The binder, an antibody Fv, covered a surface of the bacterial peroxiredoxin alkyl hydroperoxide reductase subunit C that was formed by helices and the loops around them, where charged side chains lay among aromatic and aliphatic ones. All structures were modelled, so every effect on binding described here is a prediction rather than a measurement.

Target sequence: MQIAKQYGMIQQATSNTSTVRAVFIIDPRGIVRAINYYPLEVGRSTEEILRLVKALQTADRFEVGTPANWQPGEPVVVPPPSTYQQLIRRVENPPSNWNCIDWYLCFKDL

Starting design: VH: DVKLQESGGGLVQPGGSLKLSCAASGFTFSSWEMSWVRQTPEKRLEWVAYINKDGSRTYYPDTVKGRFTISRDNAKNTLYLQMNSLKEDTAMYYCARQGLDEELLIYTMVWGAGTTVTVSS VL: DIQMTQSPSSLSASLGGKVTITCKASQDIYKELAWYQHKPGKGPRLLIHYANNLQPGIPSRFSGSGSGRDYSFSISNLEPEDIATYYCLQDFDGYTFGGGTKLEIK

Predicted complex (target, then binder):
Amino acid sequence: MQIAKQYGMIQQATSNTSTVRAVFIIDPRGIVRAINYYPLEVGRSTEEILRLVKALQTADRFEVGTPANWQPGEPVVVPPPSTYQQLIRRVENPPSNWNCIDWYLCFKDL
Amino acid sequence: DVKLQESGGGLVQPGGSLKLSCAASGFTFSSWEMSWVRQTPEKRLEWVAYINKDGSRTYYPDTVKGRFTISRDNAKNTLYLQMNSLKEDTAMYYCARQGLDEELLIYTMVWGAGTTVTVSS
Amino acid sequence: DIQMTQSPSSLSASLGGKVTITCKASQDIYKELAWYQHKPGKGPRLLIHYANNLQPGIPSRFSGSGSGRDYSFSISNLEPEDIATYYCLQDFDGYTFGGGTKLEIK
């Protein structure tokens, strides 16, 4: 299992209680970005860890969100409007290349 | 090797029509968005058409909307541009593959070498 | 339509030097701006995406910056292979290229 270039490490911790394991996803600045907890009887999915790293990298690189069950290559979520002016623009004249369900939920291809 | 080969350019009279093709190889064609971009004799670049992976969504600027139609045949790995009512459309036309590389998470763009369209009487 | 004003239209610089090209959008494009290199006989080459994301294989002497309506592109330590025309492209709403900047090395 290998972290992408932007995220240089995955740390595993074994609980002293022997009831859980944790996977920490830590970015290059040393900030914990996600923690997955697993009961000891449930194996970790390396594919899901990699998917989560890729979603975080995509969000950081392009300043977007990823929808539920997102896989790399699928549309991303445009962040909600941060100002009233942005809100009005989305309601009245959204960019032509966005697919908006409403002003608060717009998708685009990267 | 990713390759895009445009064809179908040539000399056409004003008001005429022409259909460009772009044969794609070396990649999974249906996994990528495609576009046509042109360079005018004045060396300006213009994006003239876009089509998404399955062909369900297209985009055209006002300068060509209603006259040009982009389409794709994913079974034949071919992109098309139907150009009608030609007027100030003399340019080198490039086929372009675009989108996010799923492995690298980097936006990529690959261009063909272009095919020339000349609108002249 | 979003208009892109690219400056300068041409420039000449010495080997090893640094040049800066700017693009100004007619409205906020939220960093959805790319920089392309175009040499005769070849298709354009994407150098920078999303204002400052350097493409793989592009030397770090190329850089981009900016936000809102104002964006810059720089090449340091100029080499002869950098002779080309450079274009910005906004892809926030539709697609609009800047007018281009022809770079010559003297």

Binder residues are marked HC (heavy chain) or LC (light chain), and unmarked residues belong to the target. Numbering is sequential along each chain. Each variant was made from, and compared with, the best design so far, called the incumbent.

## HC R57E and HC L104I

The variant combining HC R57E and HC L104I was predicted to bind more weakly. In CDR-H2, HC Arg57 had formed a salt bridge with Asp109 and a hydrogen bond to the Asn97 backbone. Glutamate lost both and placed a like charge near Asp109. In CDR-H3, HC Ile104 lacked the leucine's backbone hydrogen bond to Arg61. Either mutation could have been responsible.

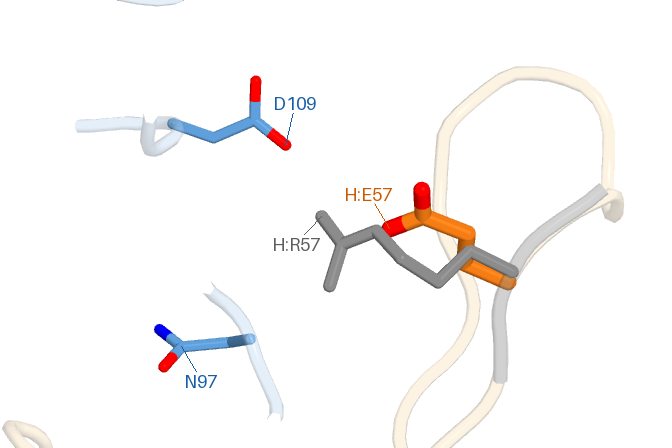
HC R57E is shown with target Asn97 and Asp109, with the old side chain in gray, the new one in orange and target residues in blue. These views use one predicted model apiece and draw its polar contacts as dashes; the text goes by what most predictions agree on, which may be fewer bonds.

## HC Y50S and LC Y50I

HC Y50S with LC Y50I was strongly disfavored by the calculation. HC Tyr50 had only grazed Asp109, whereas LC Tyr50, in CDR-L2, had rested against Phe62 and Glu63 and hydrogen-bonded to the backbone of the former and to the latter. Isoleucine has no polar side-chain group, making it the likelier cause, but the variant could not be placed reliably on the target.

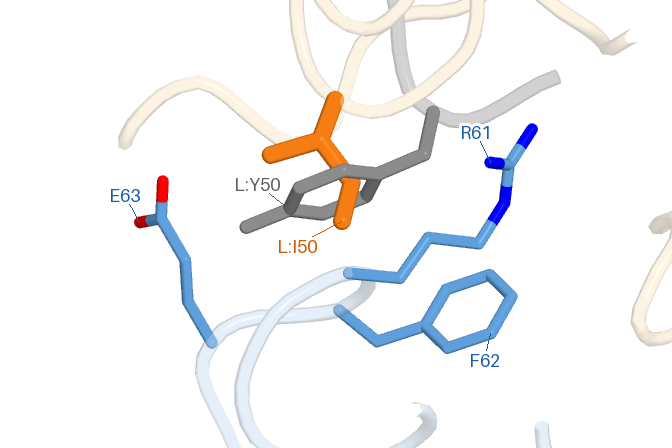
LC Y50I is shown with target Arg61, Phe62 and Glu63.

## HC Y107L and LC Y30Q

Predicted binding was essentially unchanged by HC Y107L and LC Y30Q. The CDR-H3 leucine retained the tyrosine's contact with Leu110 and also reached Phe62. In CDR-L1, glutamine gave up most of the packing against Gln86, although LC Asp28 gained a hydrogen bond to that residue. Neither tyrosine seemed indispensable, and the starting design remained the incumbent.

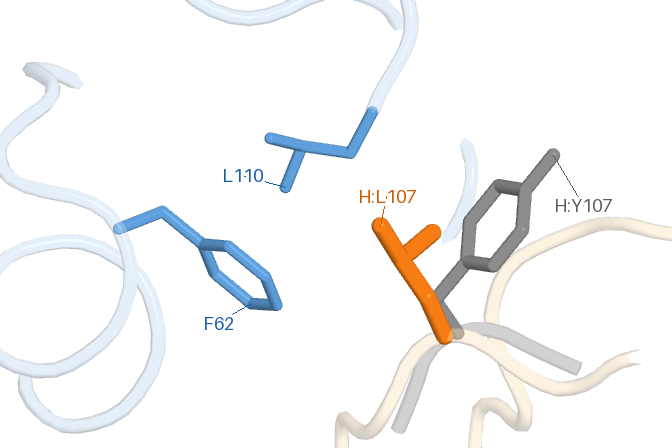
HC Y107L is shown with target Phe62 and Leu110.

## HC R57N and LC N53E

With HC R57N and LC N53E, the Fv was predicted to bind far more weakly. No trustworthy complex emerged, so only the former contacts offered clues. Asparagine could not reproduce the salt bridge from HC Arg57 to Asp109. LC Asn53, in CDR-L2, had hydrogen-bonded to the Arg61 backbone, and glutamate lacks its side-chain donor. The two effects could not be separated.

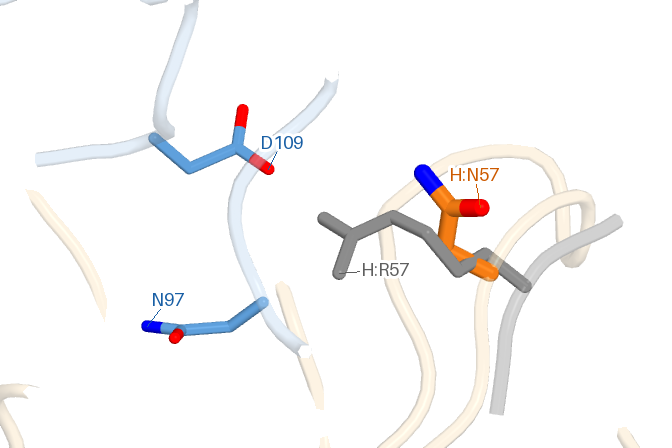
HC R57N is shown with target Asn97 and Asp109.

## HC E102P and LC E32D

The calculation favored HC E102P together with LC E32D. The CDR-H3 proline preserved the backbone hydrogen bond to Lys54 and the packing against Pro72, but no longer touched Gly73. The shorter CDR-L1 aspartate kept the salt bridge with Lys108. These contacts did not explain the gain, although proline may have stiffened the loop in a suitable shape. Both mutations were carried forward in the new incumbent.

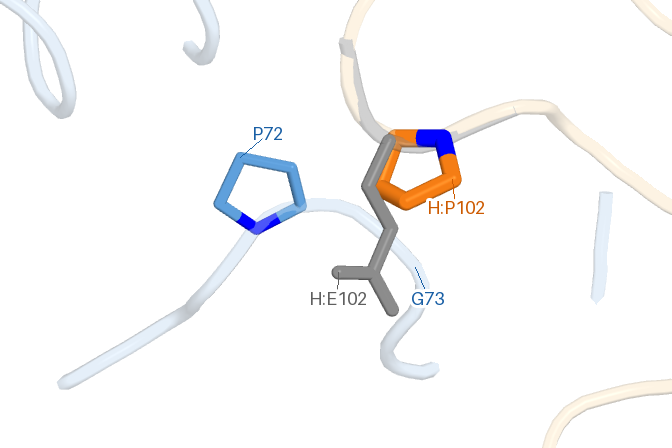
HC E102P is shown with target Pro72 and Gly73.

## LC K31G and LC Y50L

Much weaker binding was predicted for LC K31G with LC Y50L. Glycine removed a CDR-L1 salt bridge to Glu63. Leucine still lay against Phe62 but lost the tyrosine's hydrogen bonds and its contact with Glu63. That acidic side chain was thus deprived of its polar partners, a plausible reason for the large penalty.

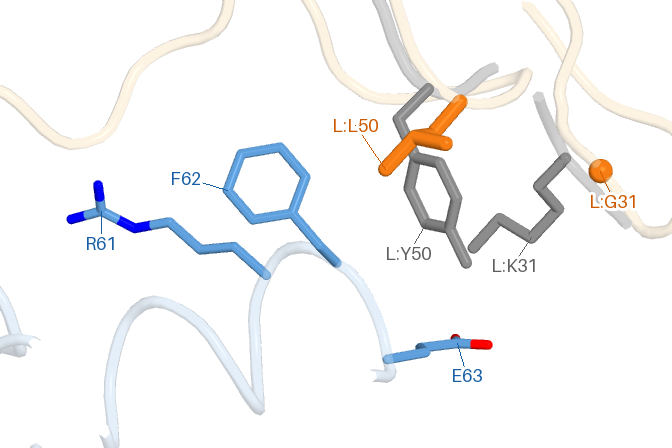
LC Y50L and LC K31G are shown with target Arg61, Phe62 and Glu63.

## HC L105S and LC H49R

The pair HC L105S and LC H49R was heavily disfavored. HC Leu105 had leaned on the helical residues Lys54 and Gln57, whereas the small, polar serine offered only a backbone hydrogen bond to Arg61. In the framework, arginine lost most of the histidine's packing against Phe62. HC Leu100 also left Phe62 and Leu110, and HC Pro102 left Pro72. A new backbone hydrogen bond between HC Glu103 and Lys54 apparently could not offset this broad loss of packing.

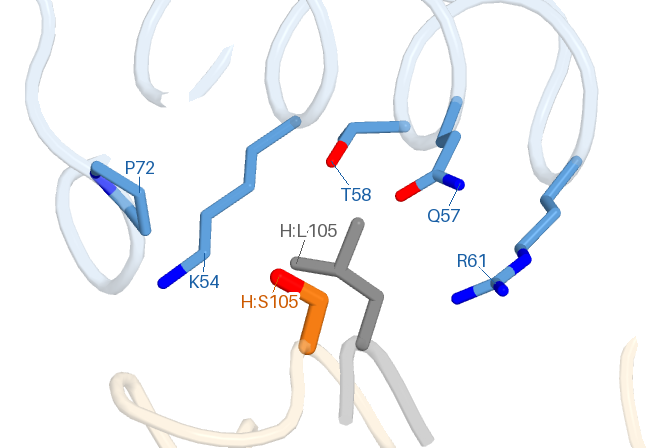
HC L105S is shown with target Lys54, Gln57, Thr58, Arg61 and Pro72.

## HC E33Q

HC E33Q made no appreciable difference to predicted binding. The CDR-H1 glutamate had sat against the like-charged Asp109, and neutral glutamine instead hydrogen-bonded to the Leu110 backbone. HC Leu100 gained contact with Trp70, and HC Leu105 with Pro72. These seemingly helpful changes brought no advantage, for reasons the contacts did not reveal, and the incumbent stood.

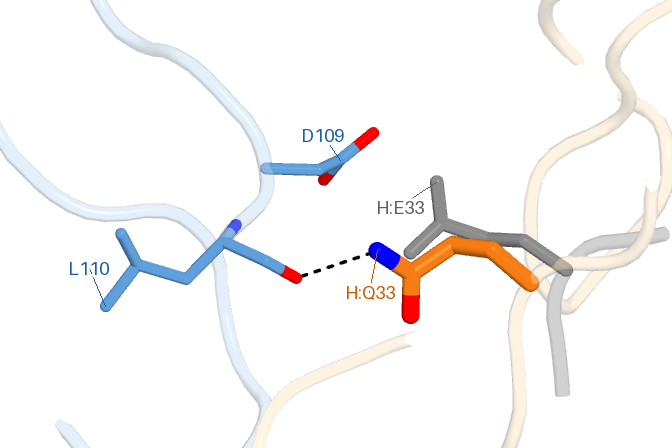
HC E33Q is shown with target Asp109 and Leu110.

## LC G94N

LC G94N was disfavored by the calculation. The CDR-L3 glycine had only brushed Ser96 and Asn97, while asparagine added a hydrogen bond to Ser96. The loss was therefore not evident from the contacts, although the loop may have needed the conformational freedom of glycine.

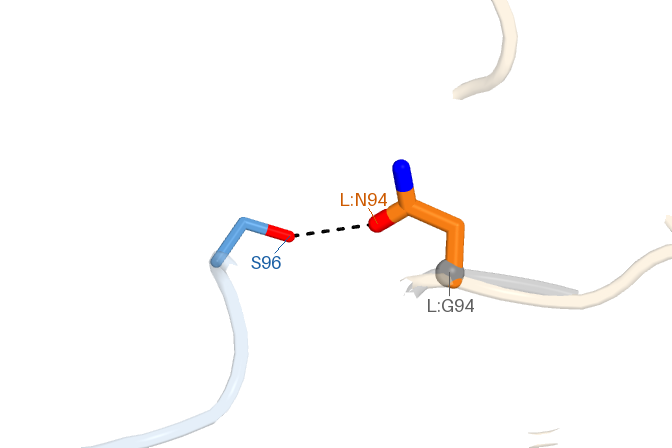
LC G94N is shown with target Ser96.

## LC Y30E

The LC Y30E variant was predicted to bind more tightly. Glutamate maintained the packing against Gln86 and added a salt bridge with Arg90, while LC Asp28 gained a hydrogen bond to Gln86. That hydrogen bond had also appeared, without net benefit, in the variant containing LC Y30Q, so charge pairing with this basic helix was the more likely explanation. The variant became the incumbent.

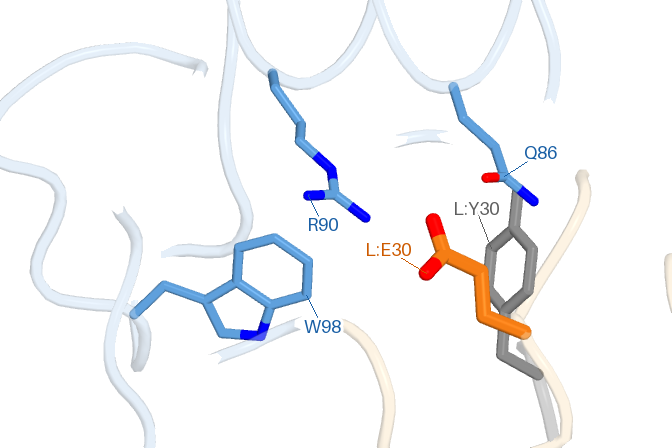
LC Y30E is shown with target Gln86, Arg90 and Trp98.

## HC P102W and LC Y50R

HC P102W with LC Y50R was neither favored nor disfavored. Tryptophan extended the proline's packing from Pro72 to Thr58, Trp70, Gly73 and Leu110. Arginine kept the tyrosine's contacts with Phe62 and formed a salt bridge with Glu63. Among other shifts, however, HC Lys53 lost its hydrogen bond to the Gly73 backbone and HC Tyr107 left Leu110. Gains and losses may have cancelled, and neither mutation was retained.

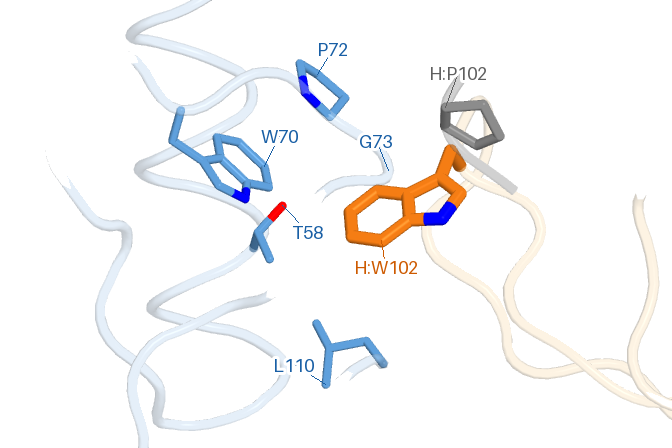
HC P102W is shown with target Thr58, Trp70, Pro72, Gly73 and Leu110.

## LC D93I

Predicted binding fell sharply with LC D93I. In the incumbent, this CDR-L3 aspartate had formed a salt bridge with Arg89 and hydrogen bonds to the side chain and backbone of Ser96. Isoleucine preserved only the packing against Pro95. The disruption spread to CDR-L1, where LC Gln27 lost Arg89 and both LC Asp28 and LC Glu30 lost Gln86. The aspartate thus appeared to anchor a wider polar network.

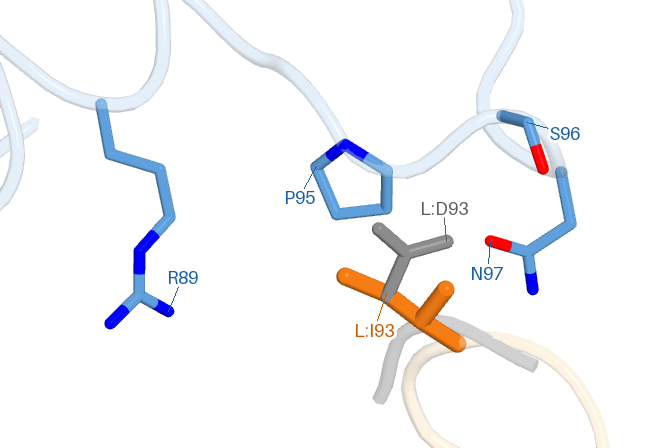
LC D93I is shown with target Arg89, Pro95, Ser96 and Asn97.

## HC L100V and LC Y50R

The combination of HC L100V and LC Y50R was predicted to bind about as well as the incumbent, which was kept. The CDR-H3 valine still contacted Phe62 and Leu110 and added a main-chain hydrogen bond with Leu110, although HC Tyr107 lost that residue. Arginine again engaged Phe62 and paired with Glu63, but lay near the like-charged Lys108. Unlike isoleucine or leucine, it could both pack and donate hydrogen bonds, which may explain why it was tolerated.

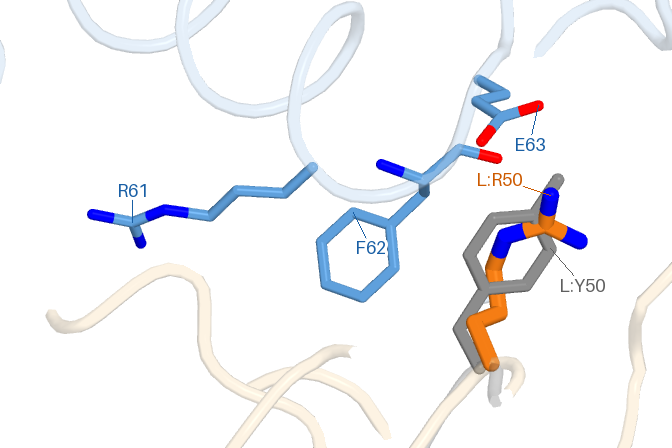
LC Y50R is shown with target Arg61, Phe62 and Glu63.

## HC G99R

The calculation disfavored HC G99R. The CDR-H3 glycine had made only slight contact with Leu110, and arginine found no lasting partner. HC Glu103 gained a backbone hydrogen bond to Lys54, but HC Leu105 lost its packing there and HC Lys53 lost its bond to Gly73. The added bulk probably displaced the surrounding loops.

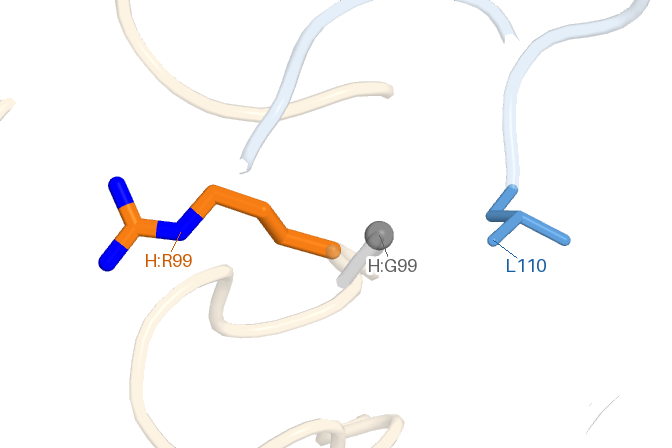
HC G99R is shown with target Leu110.

## HC G99Y

For HC G99Y, the prediction was much weaker binding. Tyrosine likewise made no persistent target contact, and the bond between HC Glu103 and Lys54 again appeared while that between HC Lys53 and Gly73 vanished. Since both a charged and an aromatic replacement were penalized, the position seemed to need glycine's small size or flexibility.

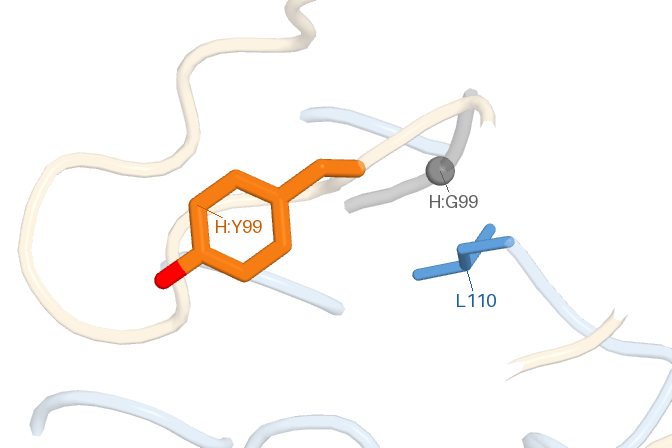
HC G99Y is shown with target Leu110.

## The resulting design

The best design overall carried HC E102P, LC Y30E and LC E32D. It was predicted to bind far more tightly than the starting design, with moderate confidence in the modelled interface.

Final design: VH: DVKLQESGGGLVQPGGSLKLSCAASGFTFSSWEMSWVRQTPEKRLEWVAYINKDGSRTYYPDTVKGRFTISRDNAKNTLYLQMNSLKEDTAMYYCARQGLDPELLIYTMVWGAGTTVTVSS VL: DIQMTQSPSSLSASLGGKVTITCKASQDIEKDLAWYQHKPGKGPRLLIHYANNLQPGIPSRFSGSGSGRDYSFSISNLEPEDIATYYCLQDFDGYTFGGGTKLEIK

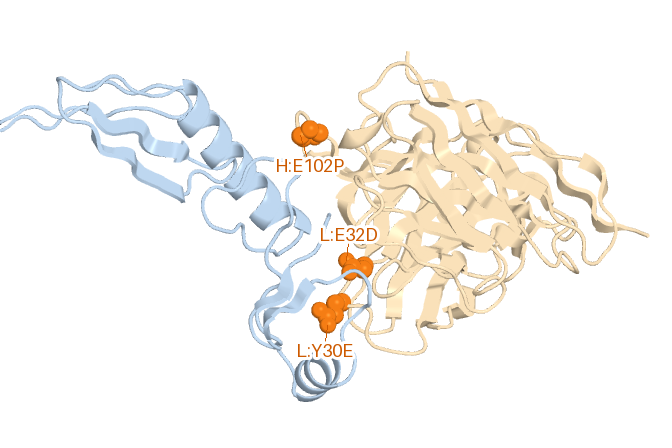
The whole final complex is shown with the target in pale blue, the binder in pale orange and the side chains that differ from the start as orange spheres.

## What the predictions favored

The predictions favored acidic side chains facing the target's basic residues: LC Glu30 for Arg90, LC Asp93 for Arg89 and the Ser96 loop, and LC Asp32 for Lys108. The first two were each supported by a single mutation, whereas LC Asp32 was favored only jointly with HC Pro102. Around Phe62 and Glu63, the better designs kept LC His49, LC Lys31 and an LC residue 50 able to pack and hydrogen-bond, either tyrosine or arginine. CDR-H3 supplied nonpolar packing, with HC residues 100 and 107 at Phe62 and Leu110, HC Pro102 at Pro72, and HC Leu105 along Lys54 and Gln57.

The mutations to avoid were bulky replacements of HC Gly99, asparagine at LC Gly94 and isoleucine at LC Asp93. Aliphatic residues at LC position 50, serine at HC position 105 and replacement of HC Arg57 were also disfavored, though only alongside other mutations, and HC Arg57 no longer paired with Asp109 in the final model. Additional contacts did not by themselves improve predicted binding. The clearest gain came from adding a complementary charge while preserving the existing packing.